User: The target is the C-terminal domain-containing protein annotated as translation elongation factor EFTu/EF1A, from Allomuricauda: MSIRIDFIAKVKFRTAKEGGRKSPAVEGYRPDLKFEFSESMFMAHQSWIEKDIVYPGDEIHARVTLASPHLLANKLAIGTGFTLNEGIYIVGYGQIEEIINPDLIKKV

The starting nanobody is: QVQLVESGGALVQPGGSLRLSCAASGFTEPIILARWYRQAPGKEREWVAGMNVPFGSTSYEDSVKGRFTISRDDARNTVYLQMNSLKPEDTAVYYCNVDSRGSYWGQGTQVTVSS

Modelled complex:
């Protein structure tokens, strides 16, 4: 069974000193995403292209799967920025590089 | 104590320019997302422009693309909205919003475009 991927993003995990995670993340990691165009948080999970375990401070490419992609229909574009959130804590940030699910693409 | 203070709103003629400022003070965590919203009388608040500060990337609502520019001055911890080629439909109260540890809003600054 293939896993549905909605988009691919470049992601930077903040170091623990910066206020990021204190422990590594593994496949299925589910931070909430908050996009630059919205105040709302969106549940998503991710896996990574370069490796299976991501450490605080890493910069990496994530395959992102949204829990409710219909809420972001026609809203995303290449270059769209977002944060990774665990509650009120911003633990990382990302930028979309490729949109796989065409329903998400912002109409011109 | 955390504060966002917007300024620069004014009355201008169509075709004019304004630069809005959003001065941030008291933040102990870096600003990661910065946004401008606007609300015209009788309308819902709408997103205008956004910035992912660490990546330096920006995005805009279609109706302002090419006319408005969001930017940031790291030294002053201030977010700007440069508005060129202003039109009567740009008349609104403009609000600054930032995400750091939590989300914060300014009180708004009035922009009026009228001959």
């Amino acid at each position: 069974m293939s896993i549905r991927i909605d988009f691919i993003a470049k992601v930077k995990f903040r170091t623990a000193k910066e206020g990021g995670r204190k422990s590594p993340a593994v496949e299925g990691y589910r931070p909430d995403l908050k996009f630059e165009f919205s105040e709302s948080m969106f549940m998503a999970h991710q896996s990574w292209i370069e490796k299976d375990i991501v450490y605080p401070g890493d910069e990496i490419h994530a395959r992102v799967t949204l829990a409710s992609p219909h809420l972001l229909a026609n809203k995303l574009a290449i270059g769209t920025g977002f944060t990774l959130n665990e509650g009120i804590y911003i633990v990382g940030y990302g930028q979309i590089e490729e949109i796989i699910n065409p329903d998400l693409i912002k109409k011109v | 104590q955390v504060q966002l203070v917007e300024s620069g709103g004014a009355l201008v003629q169509p075709g004019g320019s304004l630069r809005l400022s959003c001065a941030a003070s008291g933040f102990t965590e870096p600003i990661i997302l910065a946004r401008w919203y606007r609300q015209a009388p009788g309308k819902e608040r709408e997103w205008v422009a956004g910035m992912n500060v660490p990546f330096g990337s920006t995005s805009y609502e279609d109706s302002v693309k090419g006319r408005f520019t969001i930017s940031r001055d790291d030294a002053r911890n201030t977010v700007y909205l440069q508005m060129n080629s202003l039109k009567p439909e740009d008349t609104a109260v403009y609000y600054c919003n930032v995400d750091s540890r939590g989300s914060y809003w300014g009180q708004g600054t009035q922009v009026t475009v009228s001959s």

Where does it sit?

Model: It covers target strands bearing Gly81, Thr83, Ile90 and Tyr93, and the neighboring stretch from Lys34 to Glu39. Numbering is sequential along each chain, not an antibody scheme, and every edit is to the nanobody. All structures and outcomes here come from modelling, with no experimental test.

User: The first candidate changes asparagine 52 to isoleucine in CDR2 and aspartate 99 to glutamate in CDR3. Asn52 touches target Gly81 and hydrogen-bonds to Gly94's backbone, while Asp99 pairs with target Lys34. What happens?

Model: Predicted binding is stronger, and this becomes the parent sequence. Ile52 lies against target Gly81, Phe82 and Tyr93, and Glu99 keeps the salt bridge. A compact hydrophobic side chain may suit that aromatic patch, though either edit could be responsible.

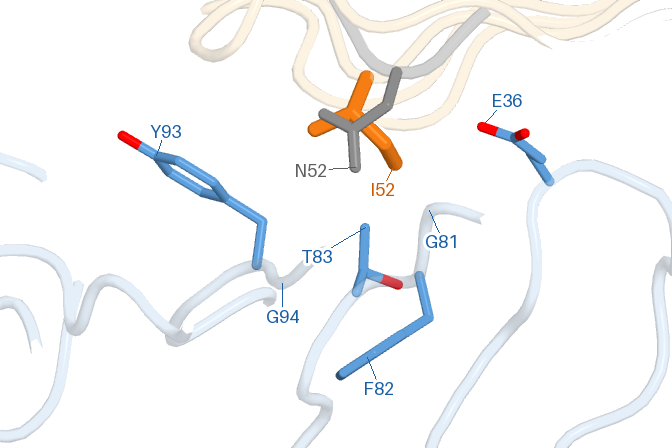
Asparagine 52 to isoleucine near Gly81, Phe82 and Tyr93, with the old side chain gray, the new one orange and target residues blue. Each close-up shows one of several predicted models, with close polar atoms joined by dashes; the discussion ignores those that don't recur across predictions.

User: What about leucine 33 to asparagine? This CDR1 leucine rests on target Glu36 and Thr83.

Model: It is predicted to impair binding severely. Asn33 hardly reaches either residue, suggesting that leucine's nonpolar bulk fills a space the polar amide cannot.

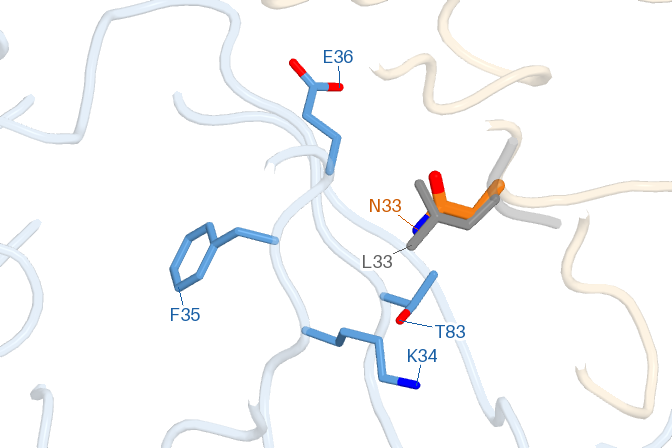
Leucine 33 to asparagine near target Glu36 and Thr83.

User: And isoleucine 52 to tyrosine with serine 57 to alanine, both in CDR2? Ile52 occupies the aromatic patch, and Ser57 grazes target Glu36 and Gln95.

Model: Predicted binding is far weaker, with no reliable placement of the nanobody. Tyrosine may be too large here, but the alanine's effect cannot be separated.

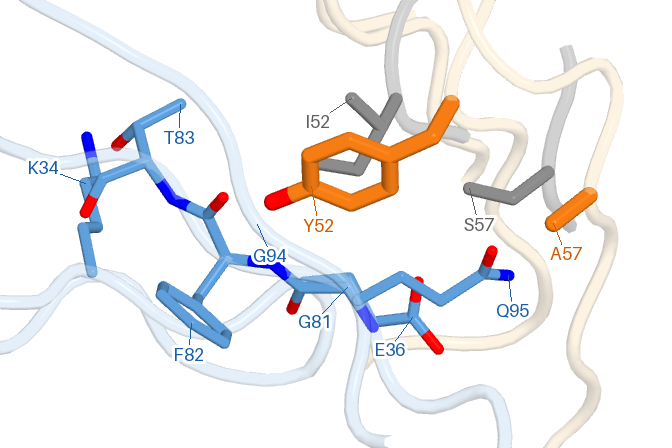
Isoleucine 52 to tyrosine and serine 57 to alanine near target Gly81, Phe82 and Gln95.

User: How about serine 57 to arginine with serine 59 to aspartate? Ser57 makes only those light contacts, while Ser59, also in CDR2, hydrogen-bonds to target Glu36.

Model: The pair is predicted to impair binding. Arg57 bonds to target Gly79's backbone, but Asp59 puts negative charge beside Glu36, and nanobody Phe55 loses contact with target Lys10 and Lys12. Repulsion plausibly contributes. The parent sequence stays.

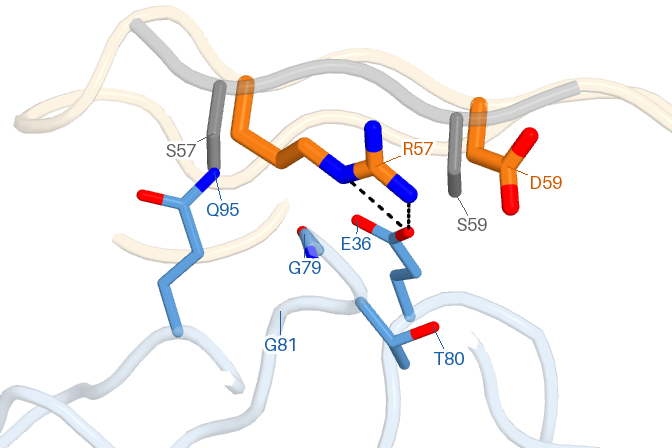
Serine 57 to arginine and serine 59 to aspartate near target Glu36 and Gly79.

User: What of proline 30 to serine with isoleucine 32 to valine, in CDR1? Pro30 brushes target Arg14, and Ile32 contacts Arg14, Ile90 and Tyr93.

Model: Together they are predicted to improve binding, and both join the parent sequence. Val32 keeps the hydrophobic contacts with target Ile90 and Tyr93 but leaves Arg14, which Ser30 only skims. These contacts do not explain the gain.

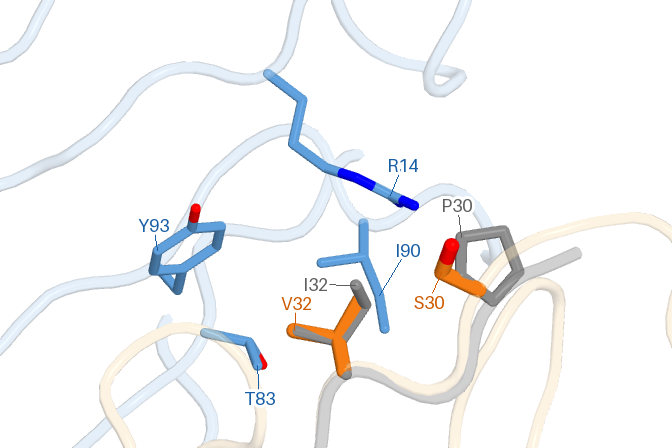
Isoleucine 32 to valine and proline 30 to serine near target Arg14, Ile90 and Tyr93.

User: What does arginine 35 to aspartate do? This CDR1 arginine hydrogen-bonds to the backbone of target Phe35, Glu36 and Ser38.

Model: Predicted binding weakens sharply, and no dependable pose emerges. Aspartate is short, cannot donate those bonds and brings negative charge to an acidic loop, so the edit probably removes an anchor.

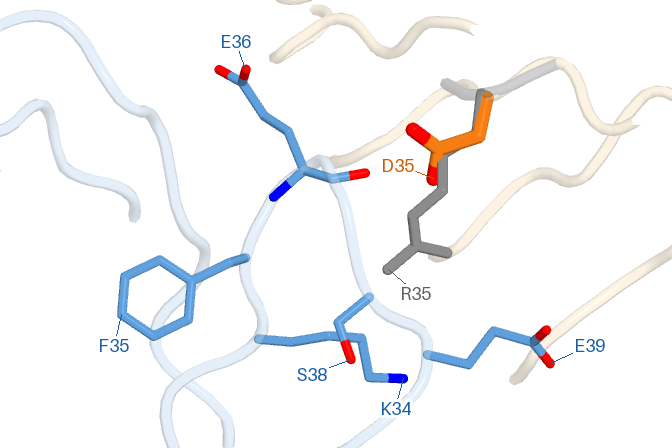
Arginine 35 to aspartate, laid onto the earlier pose, near target Phe35, Glu36 and Ser38.

User: And serine 100 to aspartate in CDR3, where the serine just reaches target Ile88 and Ile90?

Model: Predicted binding is about the same, so the edit is not kept. Asp100 only grazes target Arg14 and Ile90. Nanobody Glu29 gains a salt bridge to Arg14 while Gly102 loses a backbone bond to target Ile88, changes that may cancel.

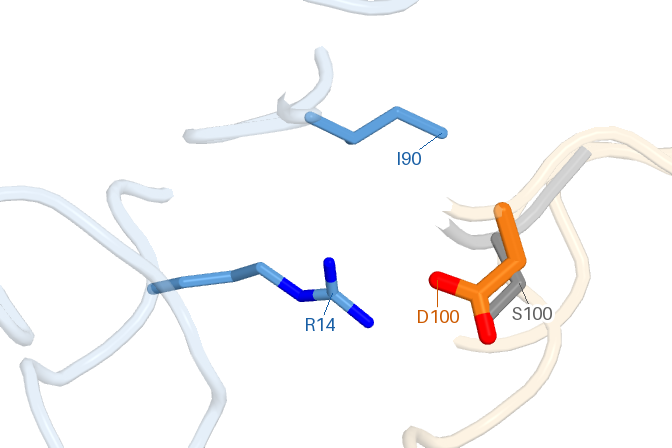
Serine 100 to aspartate near target Arg14 and Ile90.

User: Consider valine 32 to leucine with glycine 50 to tyrosine. Val32 sits on target Ile90 and Tyr93, and Gly50 in CDR2 lies lightly against target Glu36. What follows?

Model: This candidate is predicted to impair binding greatly, and its position is uncertain. Both edits add bulk, so either might crowd the interface.

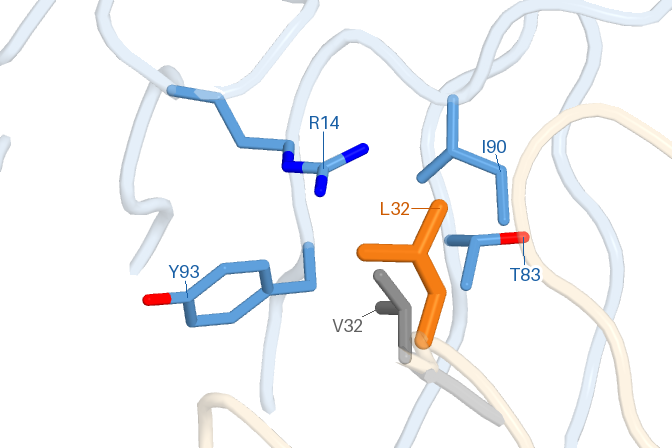
Valine 32 to leucine, laid onto the earlier pose, near target Ile90 and Tyr93.

User: What about glycine 50 to phenylalanine with threonine 58 to isoleucine? Both CDR2 residues make slight contact with target Glu36.

Model: Predicted binding is much weaker, again without a trustworthy pose. Both candidates with a ring at position 50 fare this way, hinting at little room there, though neither isolates that edit.

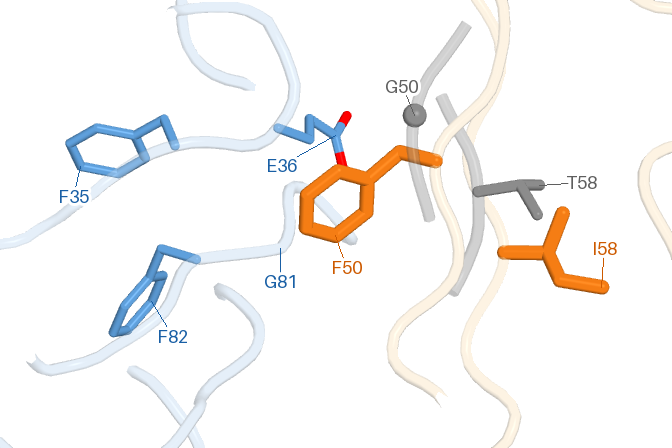
Glycine 50 to phenylalanine and threonine 58 to isoleucine near target Phe35, Glu36 and Gly81.

User: And serine 30 to glutamate with glutamate 99 to arginine? Ser30 skims target Arg14, and Glu99 forms the salt bridge with target Lys34.

Model: They are predicted to impair binding heavily, leaving no convincing complex. Arg99 would face lysine with a like charge, a likely cause, although Glu30 may contribute.

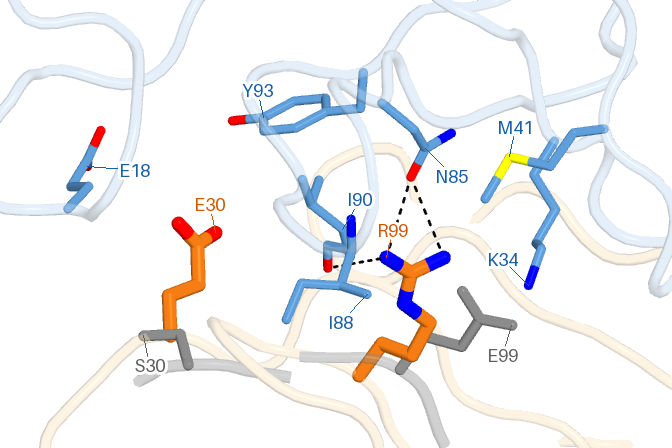
Glutamate 99 to arginine and serine 30 to glutamate, with target Glu18, Lys34 and Ile90.

User: How does glutamate 29 to tyrosine fare? In the parent sequence, this CDR1 residue brushes target Arg14, Glu18 and Gly19.

Model: Predicted binding is essentially unchanged, and Glu29 stays. The ring settles against target Glu18 and Gly19, but extra contact at this apparent rim seems to add little.

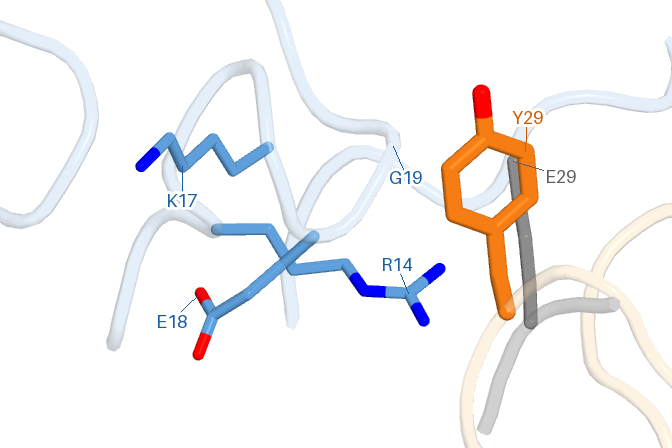
Glutamate 29 to tyrosine near target Arg14, Glu18 and Gly19.

User: What about proline 54 to valine in CDR2? The proline leans on target Tyr93.

Model: A large loss of binding is predicted, with no secure pose. A branched side chain may fit poorly here or distort the loop.

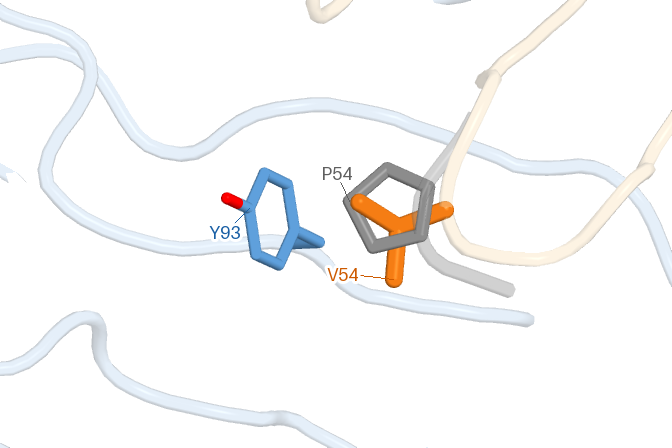
Proline 54 to valine beside target Tyr93.

User: And proline 54 to glutamate, at the same Tyr93 contact?

Model: Predicted binding is weaker. Glu54 still lies on target Tyr93 and nanobody Ile52 gains a backbone bond to target Glu36, but the bond from nanobody Gly102 to target Ile88 disappears. Accommodating the longer side chain may shift the nanobody.

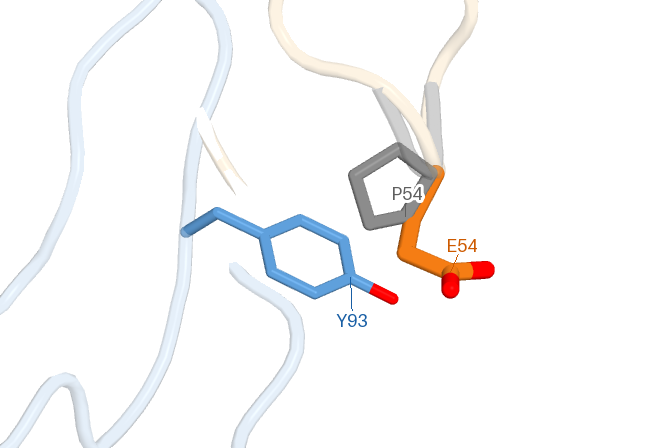
Proline 54 to glutamate beside target Tyr93.

User: What if proline 54 to leucine comes with serine 57 to aspartate? Besides the proline's Tyr93 contact, Ser57 grazes target Glu36, Gly79 and Gln95.

Model: That is predicted to impair binding badly, and the pose is unresolved. Leucine could crowd target Tyr93, or aspartate could repel Glu36.

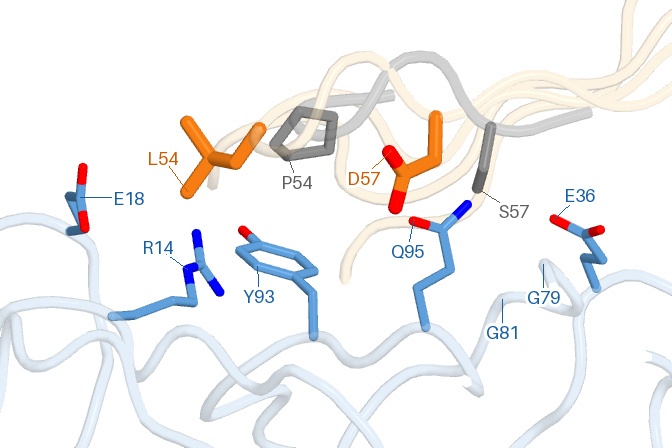
Serine 57 to aspartate and proline 54 to leucine, with target Glu36, Gly79 and Tyr93.

User: How about serine 59 to asparagine? Ser59 touches and hydrogen-bonds to target Glu36.

Model: It is predicted to improve binding, and Asn59 enters the parent sequence. It keeps those contacts and adds a hydrogen bond to target Gly79's backbone. The longer, neutral amide apparently bridges both partners without repelling the glutamate.

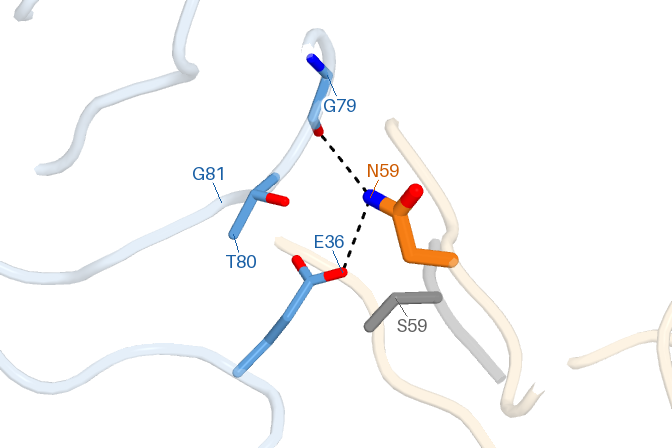
Serine 59 to asparagine near target Glu36 and Gly79.

User: And asparagine 59 to serine with arginine 101 to valine? Asn59 makes that bridge, while Arg101 in CDR3 lies along target Ile88 and Tyr89 and hydrogen-bonds to Tyr89.

Model: Predicted binding is far weaker. Ser59 loses the bond to target Gly79, and Val101 keeps the packing but not the bond to Tyr89. The drop exceeds Asn59's earlier gain, suggesting that Arg101 matters too.

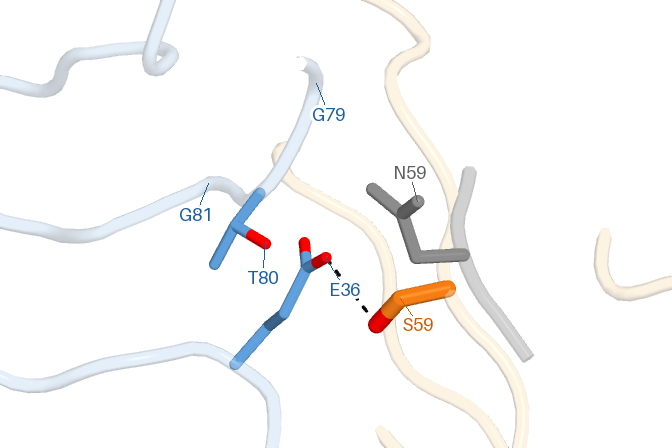
Asparagine 59 to serine near target Glu36 and Gly79.

User: What does proline 54 to glycine do, given the proline's contact with target Tyr93?

Model: Predicted binding holds about level, and Pro54 stays. Gly54 scarcely touches Tyr93, so avoiding a protruding side chain may matter more than that contact.

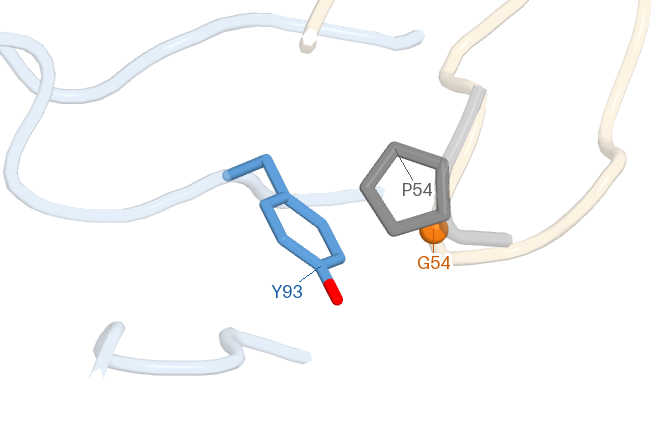
Proline 54 to glycine beside target Tyr93.

User: Which design is best overall?

Model: The one with Ser30, Val32, Ile52, Asn59 and Glu99. Its predicted binding is far stronger than the start's, with a confidently modelled interface: QVQLVESGGALVQPGGSLRLSCAASGFTESIVLARWYRQAPGKEREWVAGMIVPFGSTNYEDSVKGRFTISRDDARNTVYLQMNSLKPEDTAVYYCNVESRGSYWGQGTQVTVSS

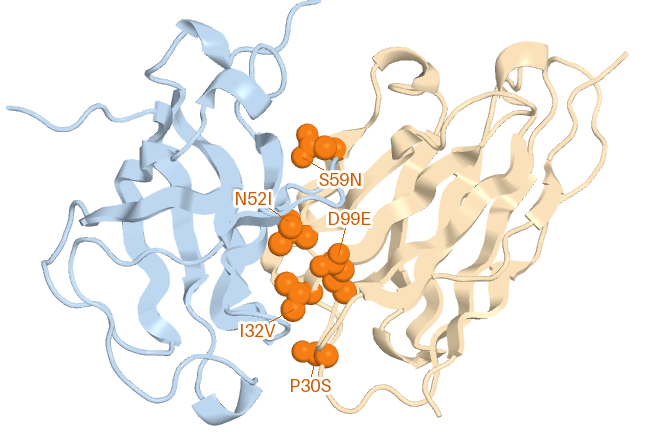
The whole final complex, target pale blue and nanobody pale orange, with side chains that differ from the start as orange spheres.

User: What does this target want from a binder?

Model: The predictions favor modest hydrophobic side chains over its strands: nanobody Val32 on target Ile90 and Tyr93, Leu33 on Thr83, and Ile52 on Gly81, Phe82 and Tyr93. Around the acidic loop they favor hydrogen-bond donors, with Arg35 gripping the backbone and Asn59 linking target Glu36 and Gly79. An acid at 99 meets target Lys34, and Arg101 bonds to target Tyr89. Nanobody Phe55, Arg45 and Trp47 also make contacts, but no edit tests them.

The predictions disfavor aspartate at 35, asparagine at 33, and the tested replacements for Pro54 other than glycine. Less certainly, since those edits come in pairs, they argue against rings at 50 or 52, acids at 57 or 59, and positive charge at 99.